Reading substitutions in a minibinder against a PLD phosphodiesterase domain-containing protein

Target sequence: MCPGSIEPFMHKGDWAIHEVLPSLLSEIGPADIRIATFSISEDSLRPLFFLADDKKITGLTLLLDTTVKRHKLDLLLFASNITPRIRIDSCHAKVLLVENDKYQFGIAGSANLNQNHRWENGFYFTSGKHFNYFLEMFEQAYNQAISYEILE

Starting minibinder, 94 residues: EDEEDEEDEEDGGGAFRRLYRIIQKAFLKAGIKNKKKAKEFARFIFQEFSIKELMKLRKEARRVLRRTGSYKEAFDFLIEKLEEKGLDPSEYLQ

A model of the two together, with the target as the first chain:
């Protein structure tokens, strides 16, 4: 994994986050994961549950759209069994950030954290200015968002 | 003796984790004494049942445990639910 890399992608349902993340963690070892997404599915949450059980996830932070609370409460309850760090805001971002002591890897693109057969595009990037920018913006957004437990 | 697993996780996300552990314990108490197989059994159930179905399964499995005090009964219940869903449980039977 080369530092400072950024590469475009565009595909029609060839892969999804739940397929990329297990392979990535197998290559780089246990890592901290941050996800901002509009929508989330069972098919993406189950791999996260199993990865956490295998100690492949050292931390997980979720920033989800308000519609997830309104329409997918059972998914939020399931997600809370993986991590306590879940916050809700008006969020249409689709960002995955993965890091440990040795590696930084990010994806920013059109696809939510669910499987679909649509054309999706984006960029993946390693350590460098793009990763640092999204990390900073993710932390800012998460800190401003409302805790799942205290939404009123 | 495998009684060290009686401790629950914190409430902030414990319900599915507790079911996951109950399934493993039921397997071990009633089936083959193999922790790897117990984990595979629990993951098979978590893969094949929707989250809503898992919520119902948790309630029903806990009810069986409360009523009977038996992990063997809980295991038989889980096998029955697999069969009702049209799944083949033979890999998890002795």
């Amino acid at each position: 994994m080369c530092p400072g890399s950024i590469e475009p992608f565009m595909h029609k349902g060839d892969w999804a986050i739940h397929e990329v993340l297990p392979s990535l963690l197998s290559e780089i070892g246990p890592a901290d994961i941050r996800i901002a997404t509009f929508s989330i599915s069972e098919d993406s949450l189950r791999p996260l549950f199993f990865l956490a059980d295998d100690k492949k996830i050292t931390g997980l932070t979720l920033l989800l759209d308000t519609t997830v609370k309104r329409h997918k409460l059972d998914l939020l309850l399931f997600a809370s069994n993986i991590t306590p760090r879940i916050r809700i805001d008006s969020c249409h971002a689709k960002v995955l950030l993965v890091e440990n002591d040795k590696y930084q890897f990010g994806i920013a693109g059109s696809a939510n954290l669910n499987q679909n057969h649509r054309w999706e595009n984006g960029f993946y990037f390693t350590s460098g200015k793009h990763f640092n920018y999204f990390l900073e913006m993710f932390e800012q957004a998460y800190n401003q968002a409302i805790s799942y437990e205290i939404l009123e | 003796e495998d009684e060290e697993d009686e401790e629950d996780e914190e409430d902030g996300g414990g319900a599915f984790r507790r079911l996951y552990r109950i399934i493993q314990k039921a397997f071990l108490k009633a089936g083959i004494k193999n922790k790897k197989k117990a984990k595979e059994f629990a993951r098979f159930i978590f893969q094949e049942f929707s989250i809503k179905e898992l919520m119902k399964l948790r309630k029903e499995a806990r009810r069986v445990l409360r009523r009977t005090g038996s992990y063997k009964e809980a295991f038989d219940f889980l096998i029955e639910k697999l069969e009702e869903k049209g799944l083949d449980p033979s890999e998890y039977l002795q």

The site on this PLD phosphodiesterase domain-containing protein is mostly helical. Its hydrophobic residues are Leu45, Phe49, Phe50, Leu75, Leu77 and Phe78, and its polar ones include Glu42, Arg46, Asp53, Asp54, Asp74 and Asn81. All structures and binding changes here are computed predictions, not measurements. Each mutant is made from, and compared with, the best design so far, called the incumbent.

Does G12S/R43K/M55D raise binding? In the binder, loop residue Gly12 grazes target Ser80, Arg43 on helix 2 lies against target Phe50 and forms salt bridges with Asp53 and Asp54, and Met55 on helix 3 touches target Leu77. It doesn't; predicted binding falls. Lys43 keeps Phe50 and Asp54 but loses Asp53, while Ser12 and Asp55 make no lasting contact. Binder Tyr20 gains contact with target Phe50 but loses its hydrogen bond to Asp53. Weaker engagement of Asp53 and Leu77 may explain the decline.

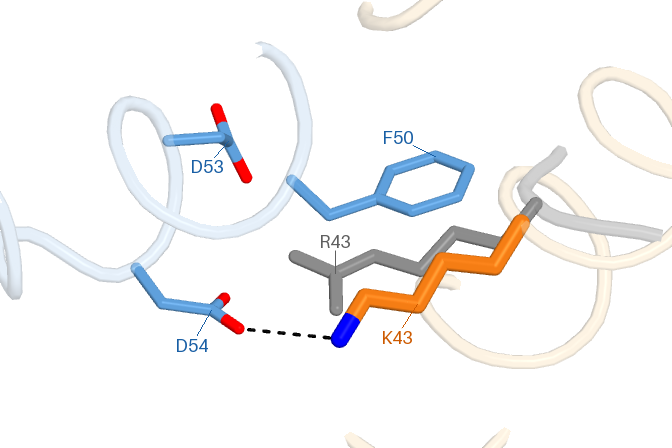
R43K beside target Phe50, Asp53 and Asp54, with the old side chain gray, the new one orange and target residues blue. Throughout, dashed lines are the polar contacts of just the one model drawn; only those that persist from model to model count as bonds in the text.

What does F46E do to affinity? Binder Phe46, on helix 2, nestles among target Phe49, Phe50 and Phe78 and makes a backbone hydrogen bond to Arg46. It lowers predicted affinity sharply, leaving no reliable binding arrangement. Glutamate probably cannot replace the ring's packing, and its charge would be costly to bury among phenylalanines.

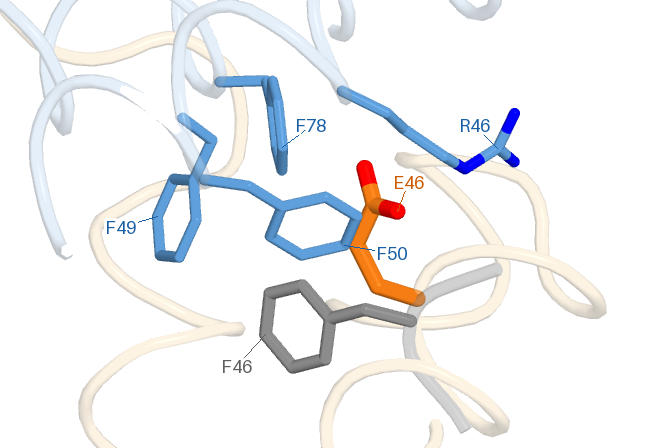
F46E overlaid on the incumbent's pose, with target Arg46, Phe49, Phe50 and Phe78.

How does K39Y/R43K/S50W affect the bound state? Binder Lys39, on helix 2, pairs with target Asp54, Arg43 with both Asp53 and Asp54, and loop residue Ser50 brushes target Glu42 and Arg46. The modelled bound state is strongly destabilised, and the binder cannot be placed with confidence. Weakened charge pairing and the bulk of tryptophan are both plausible causes.

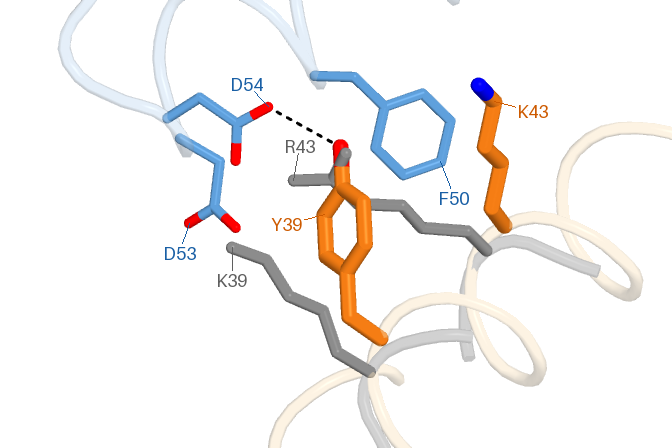
R43K and K39Y near target Phe50, Asp53 and Asp54.

Is R17L/K29E/I51F expected to keep, gain or lose binding? On binder helix 1, Arg17 touches target Phe49 and hydrogen-bonds with Asn81, while Lys29 has no regular partner. Ile51, on helix 3, contacts target Glu42, Asp74, Leu75 and Phe78. It is likely to gain binding, and it becomes the incumbent.

Phe51 keeps a backbone hydrogen bond to Glu42 and adds target Leu45 and Arg46, though it lets go of Asp74. Leu17 still touches Phe49 and Asn81 and keeps its own backbone hydrogen bond, but loses arginine's bond to the Asn81 backbone. Glu29 stays clear of the target. The larger ring may fill its hydrophobic niche better, although none of the three substitutions is tested alone.

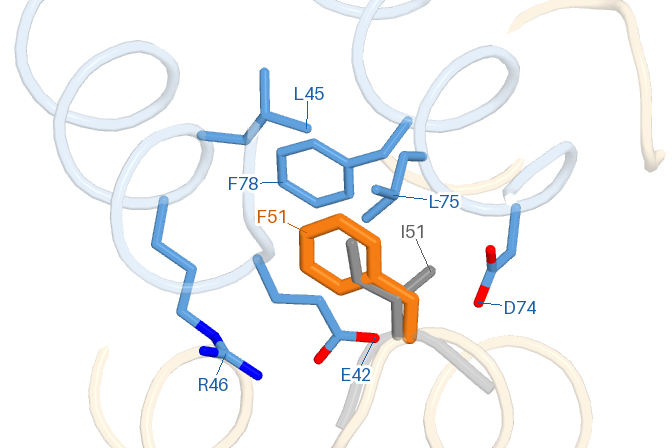
I51F among target Glu42, Leu45, Arg46, Asp74, Leu75 and Phe78.

How does F16E look for binding? Binder Phe16, on helix 1, rests against target Leu77, Phe78 and Asn81, with a backbone hydrogen bond to the last. Very poor; predicted binding deteriorates so far that no dependable complex emerges. A carboxylate is probably a bad match for the nonpolar surface that the ring covers.

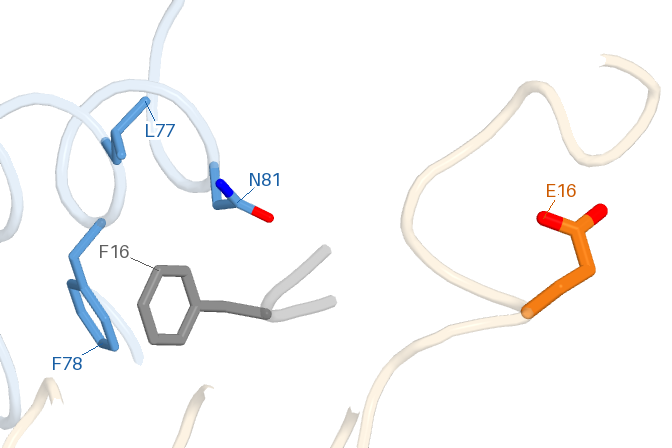
F16E overlaid on the incumbent's pose, with target Leu77, Phe78 and Asn81.

Is there any binding benefit from F46A/Q47W/S50N? Binder Phe46 occupies the target's phenylalanine cluster, its neighbour Gln47 skims target Arg46 and Phe50, and Ser50 lightly touches Glu42 and Arg46. None. It is a major predicted liability, with no trustworthy pose. Alanine would leave the ring's space largely empty, though the other substitutions may contribute.

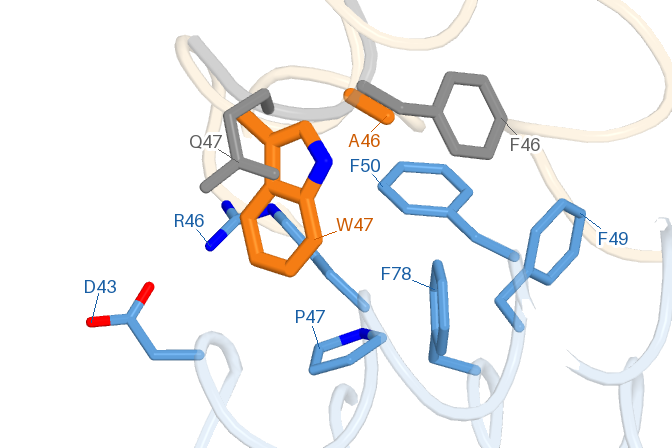
F46A and Q47W overlaid on the incumbent's pose, with target Asp43, Arg46, Pro47, Phe49, Phe50 and Phe78.

Does D11M/G12N/R43A raise binding? In the binder's loop, Asp11 has no steady partner and Gly12 grazes target Leu77 and Ser80, while Arg43 holds target Phe50, Asp53 and Asp54. It doesn't; predicted binding drops steeply and the binder's placement becomes uncertain. Losing arginine's charge and reach is the likeliest cause, but loop effects cannot be excluded.

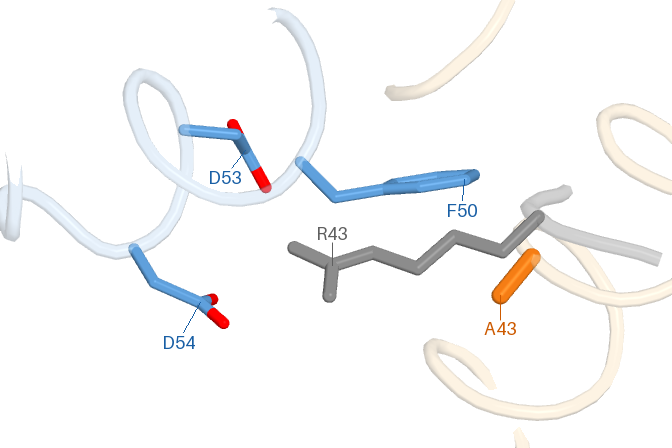
R43A beside target Phe50, Asp53 and Asp54.

What does E83R do to affinity? Binder Glu83 sits on helix 4 and makes no sustained contact with the target. It leaves predicted affinity about the same, and the incumbent stays. Arg83 finds no partner either, so the charge reversal is probably too remote to matter.

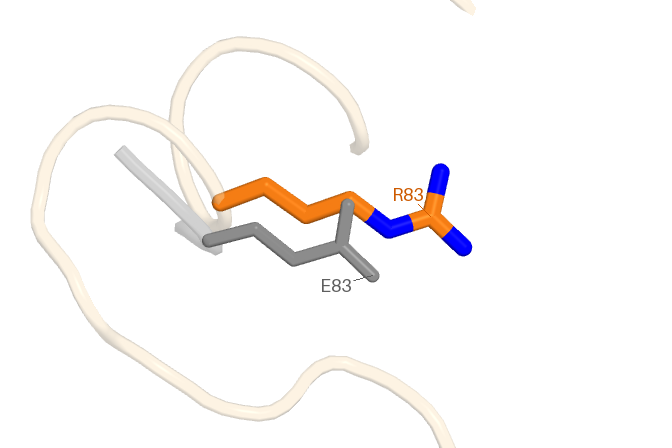
E83R, with no target residue close enough to be drawn.

How does L17Y/K39L/K52R affect the bound state? Binder Leu17 touches target Phe49 and Asn81, Lys39 now pairs with both Asp53 and Asp54, and Lys52 on helix 3 brushes target Glu42 and Asp74. The bound state is predicted to be much less stable, with no convincing arrangement. Leucine cannot form the salt bridges of Lys39, and tyrosine may crowd position 17, but their effects cannot be separated.

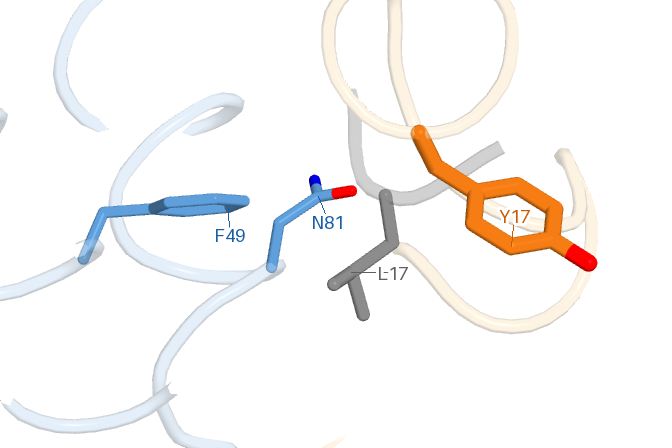
L17Y overlaid on the incumbent's pose, with target Phe49 and Asn81.

Is Y20S/R43K/Q47F expected to keep, gain or lose binding? Binder Tyr20, on helix 1, lies against target Phe49 and hydrogen-bonds to Asp53. Arg43 also engages Asp53, along with Asp54 and Phe50, and Gln47 skims target Arg46 and Phe50. It is likely to lose a great deal, and its pose is unreliable. Serine lacks tyrosine's reach and lysine has fewer hydrogen-bond donors than arginine, so Asp53 may lose support from both positions.

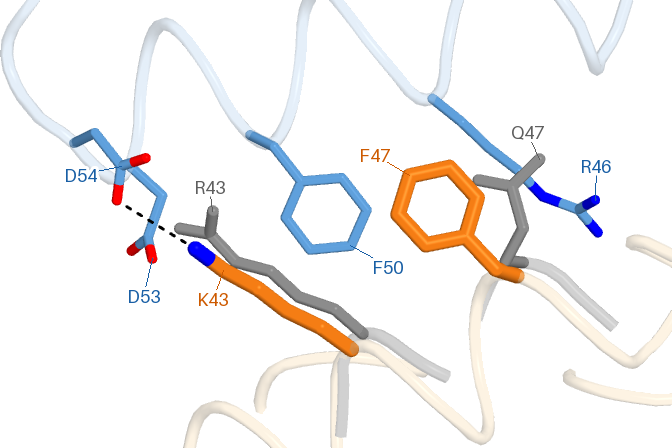
R43K and Q47F near target Arg46, Phe50, Asp53 and Asp54.

How does R43V look for binding? This changes only binder Arg43, the partner of target Phe50, Asp53 and Asp54. Very poor; modelled binding deteriorates severely and no clear pose remains. Short, uncharged valine cannot pair with the aspartates, and its branching suits a helix less well. Every mutant replacing Arg43 fares worse, even with lysine, suggesting that arginine's shape matters as well as its charge.

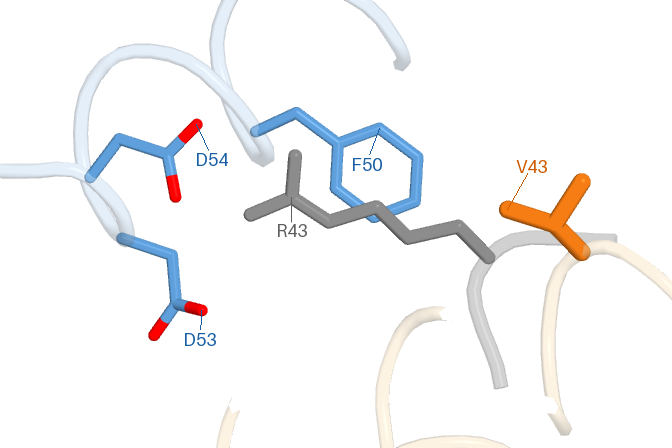
R43V beside target Phe50, Asp53 and Asp54.

Is there any binding benefit from F49Q? The binder's own Phe49, in the loop after helix 2, makes a backbone hydrogen bond to target Arg46. None. It is a serious predicted liability, leaving the binder's position unresolved. The contacts don't explain this, since glutamine has the same backbone. The ring may support the binder's fold.

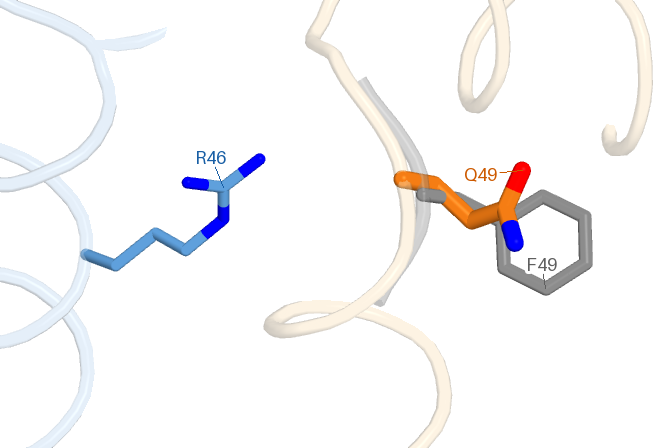
F49Q overlaid on the incumbent's pose, with target Arg46.

Does F46Y/F49Y/K52P raise binding? Binder Phe46 sits among the target's phenylalanines, binder Phe49 bonds through its backbone to target Arg46, and Lys52 brushes Glu42 and Asp74. It doesn't; predicted binding falls heavily, with no credible complex. The added hydroxyls may fit badly in nonpolar surroundings, or proline may distort helix 3, so tyrosine alone cannot be blamed.

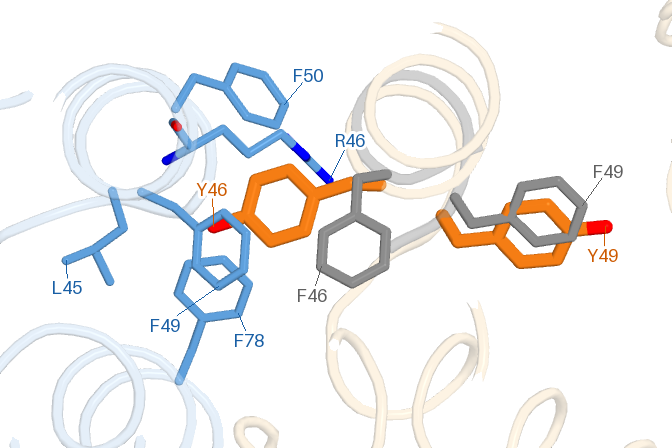
F46Y and F49Y overlaid on the incumbent's pose, with target Leu45, Arg46, Phe49, Phe50 and Phe78.

What does F16I/K39N/F49M do to affinity? Binder Phe16 covers target Leu77, Phe78 and Asn81, Lys39 pairs with Asp53 and Asp54, and binder Phe49 hydrogen-bonds to target Arg46. It greatly lowers predicted affinity, and the docking is uncertain. Isoleucine and methionine stay hydrophobic but may not fill the rings' places, while asparagine gives up the salt bridges.

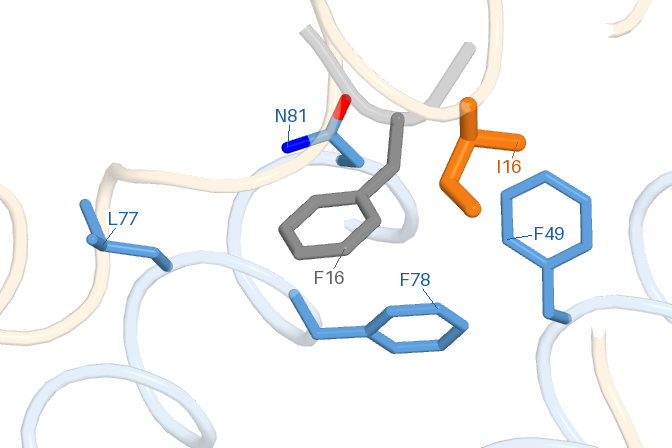
F16I overlaid on the incumbent's pose, with target Phe49, Leu77, Phe78 and Asn81.

How does Y20M affect the bound state? Binder Tyr20 sets its ring against target Phe49 and hydrogen-bonds to Asp53. The computed bound state is markedly destabilised. The binder shifts position, and Met20 keeps no steady hold on the target. Methionine offers neither ring nor hydroxyl, a combination that probably suits this boundary between aromatic and acidic surface.

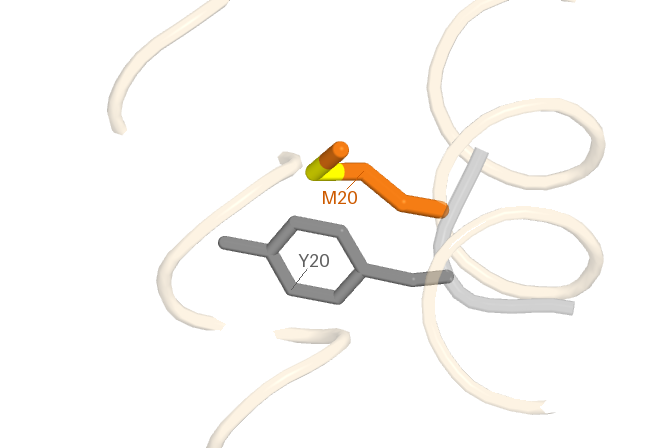
Y20M, with the incumbent overlaid on the mutant's pose and no target residue close enough to be drawn.

Is M55L expected to keep, gain or lose binding? Binder Met55, on helix 3, touches target Leu77 in the starting design but has no lasting contact in the incumbent. It is likely to gain binding, and it becomes the new incumbent. Leu55 settles against Leu77, and binder Lys52 now rests on target Asp74. Less flexible than methionine and nonpolar unlike the earlier aspartate, leucine probably steadies this edge of the interface.

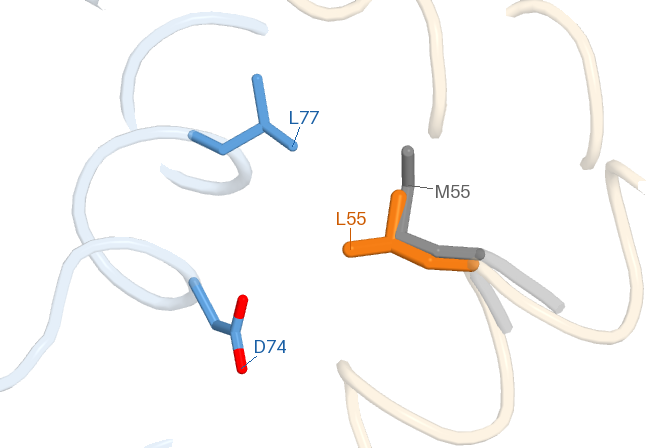
M55L near target Asp74 and Leu77.

How does F16Y/F46L/K52H look for binding? Binder Phe16 contacts target Leu77, Phe78 and Asn81, Phe46 contacts target Phe49, Phe50 and Phe78, and Lys52 lies against Asp74. Very poor; predicted binding deteriorates badly and no pose can be trusted. Altering two rings that share target Phe78 may disrupt the central packing, though histidine could also contribute.

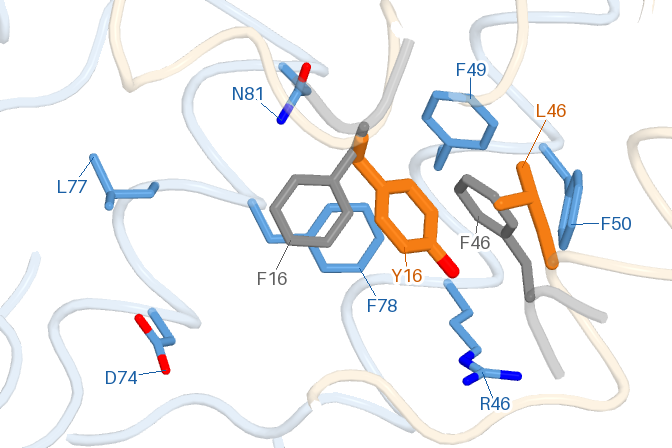
F16Y and F46L with target Arg46, Phe49, Phe50, Asp74, Leu77, Phe78 and Asn81.

The best design overall carries R17L/K29E/I51F/M55L. It is predicted to bind far better than the start, and its interface is modelled with confidence.

Final sequence: EDEEDEEDEEDGGGAFLRLYRIIQKAFLEAGIKNKKKAKEFARFIFQEFSFKELLKLRKEARRVLRRTGSYKEAFDFLIEKLEEKGLDPSEYLQ

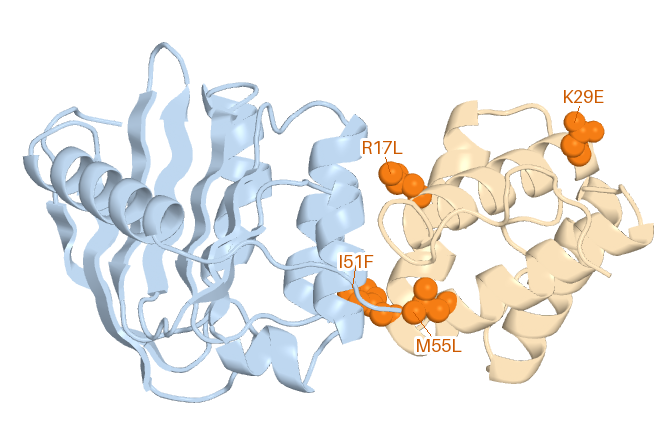
The final complex, with the target pale blue, the binder pale orange and side chains that differ from the start as orange spheres.

The predictions favor a hydrophobic centre with matched polar edges. Binder Phe16 and Phe46 cover the target's Phe49, Phe50, Leu77 and Phe78, and Leu55 adds packing against Leu77. Phe51, reaching target Leu45 and Leu75, and Leu17, beside target Phe49, are favored as part of a joint change. At the acidic edge, the predictions prefer binder Tyr20 for target Phe49 and Asp53, and Arg43 for Asp53 and Asp54. Lys39 also appears worth keeping, though it is never changed alone. Backbone hydrogen bonds to target Glu42, Arg46 and Asn81 complete the interface.

The predictions argue against acidic residues at binder positions 16 and 46, against giving up Tyr20 or Arg43, and against replacing binder Phe49, even though it meets the target only through its backbone.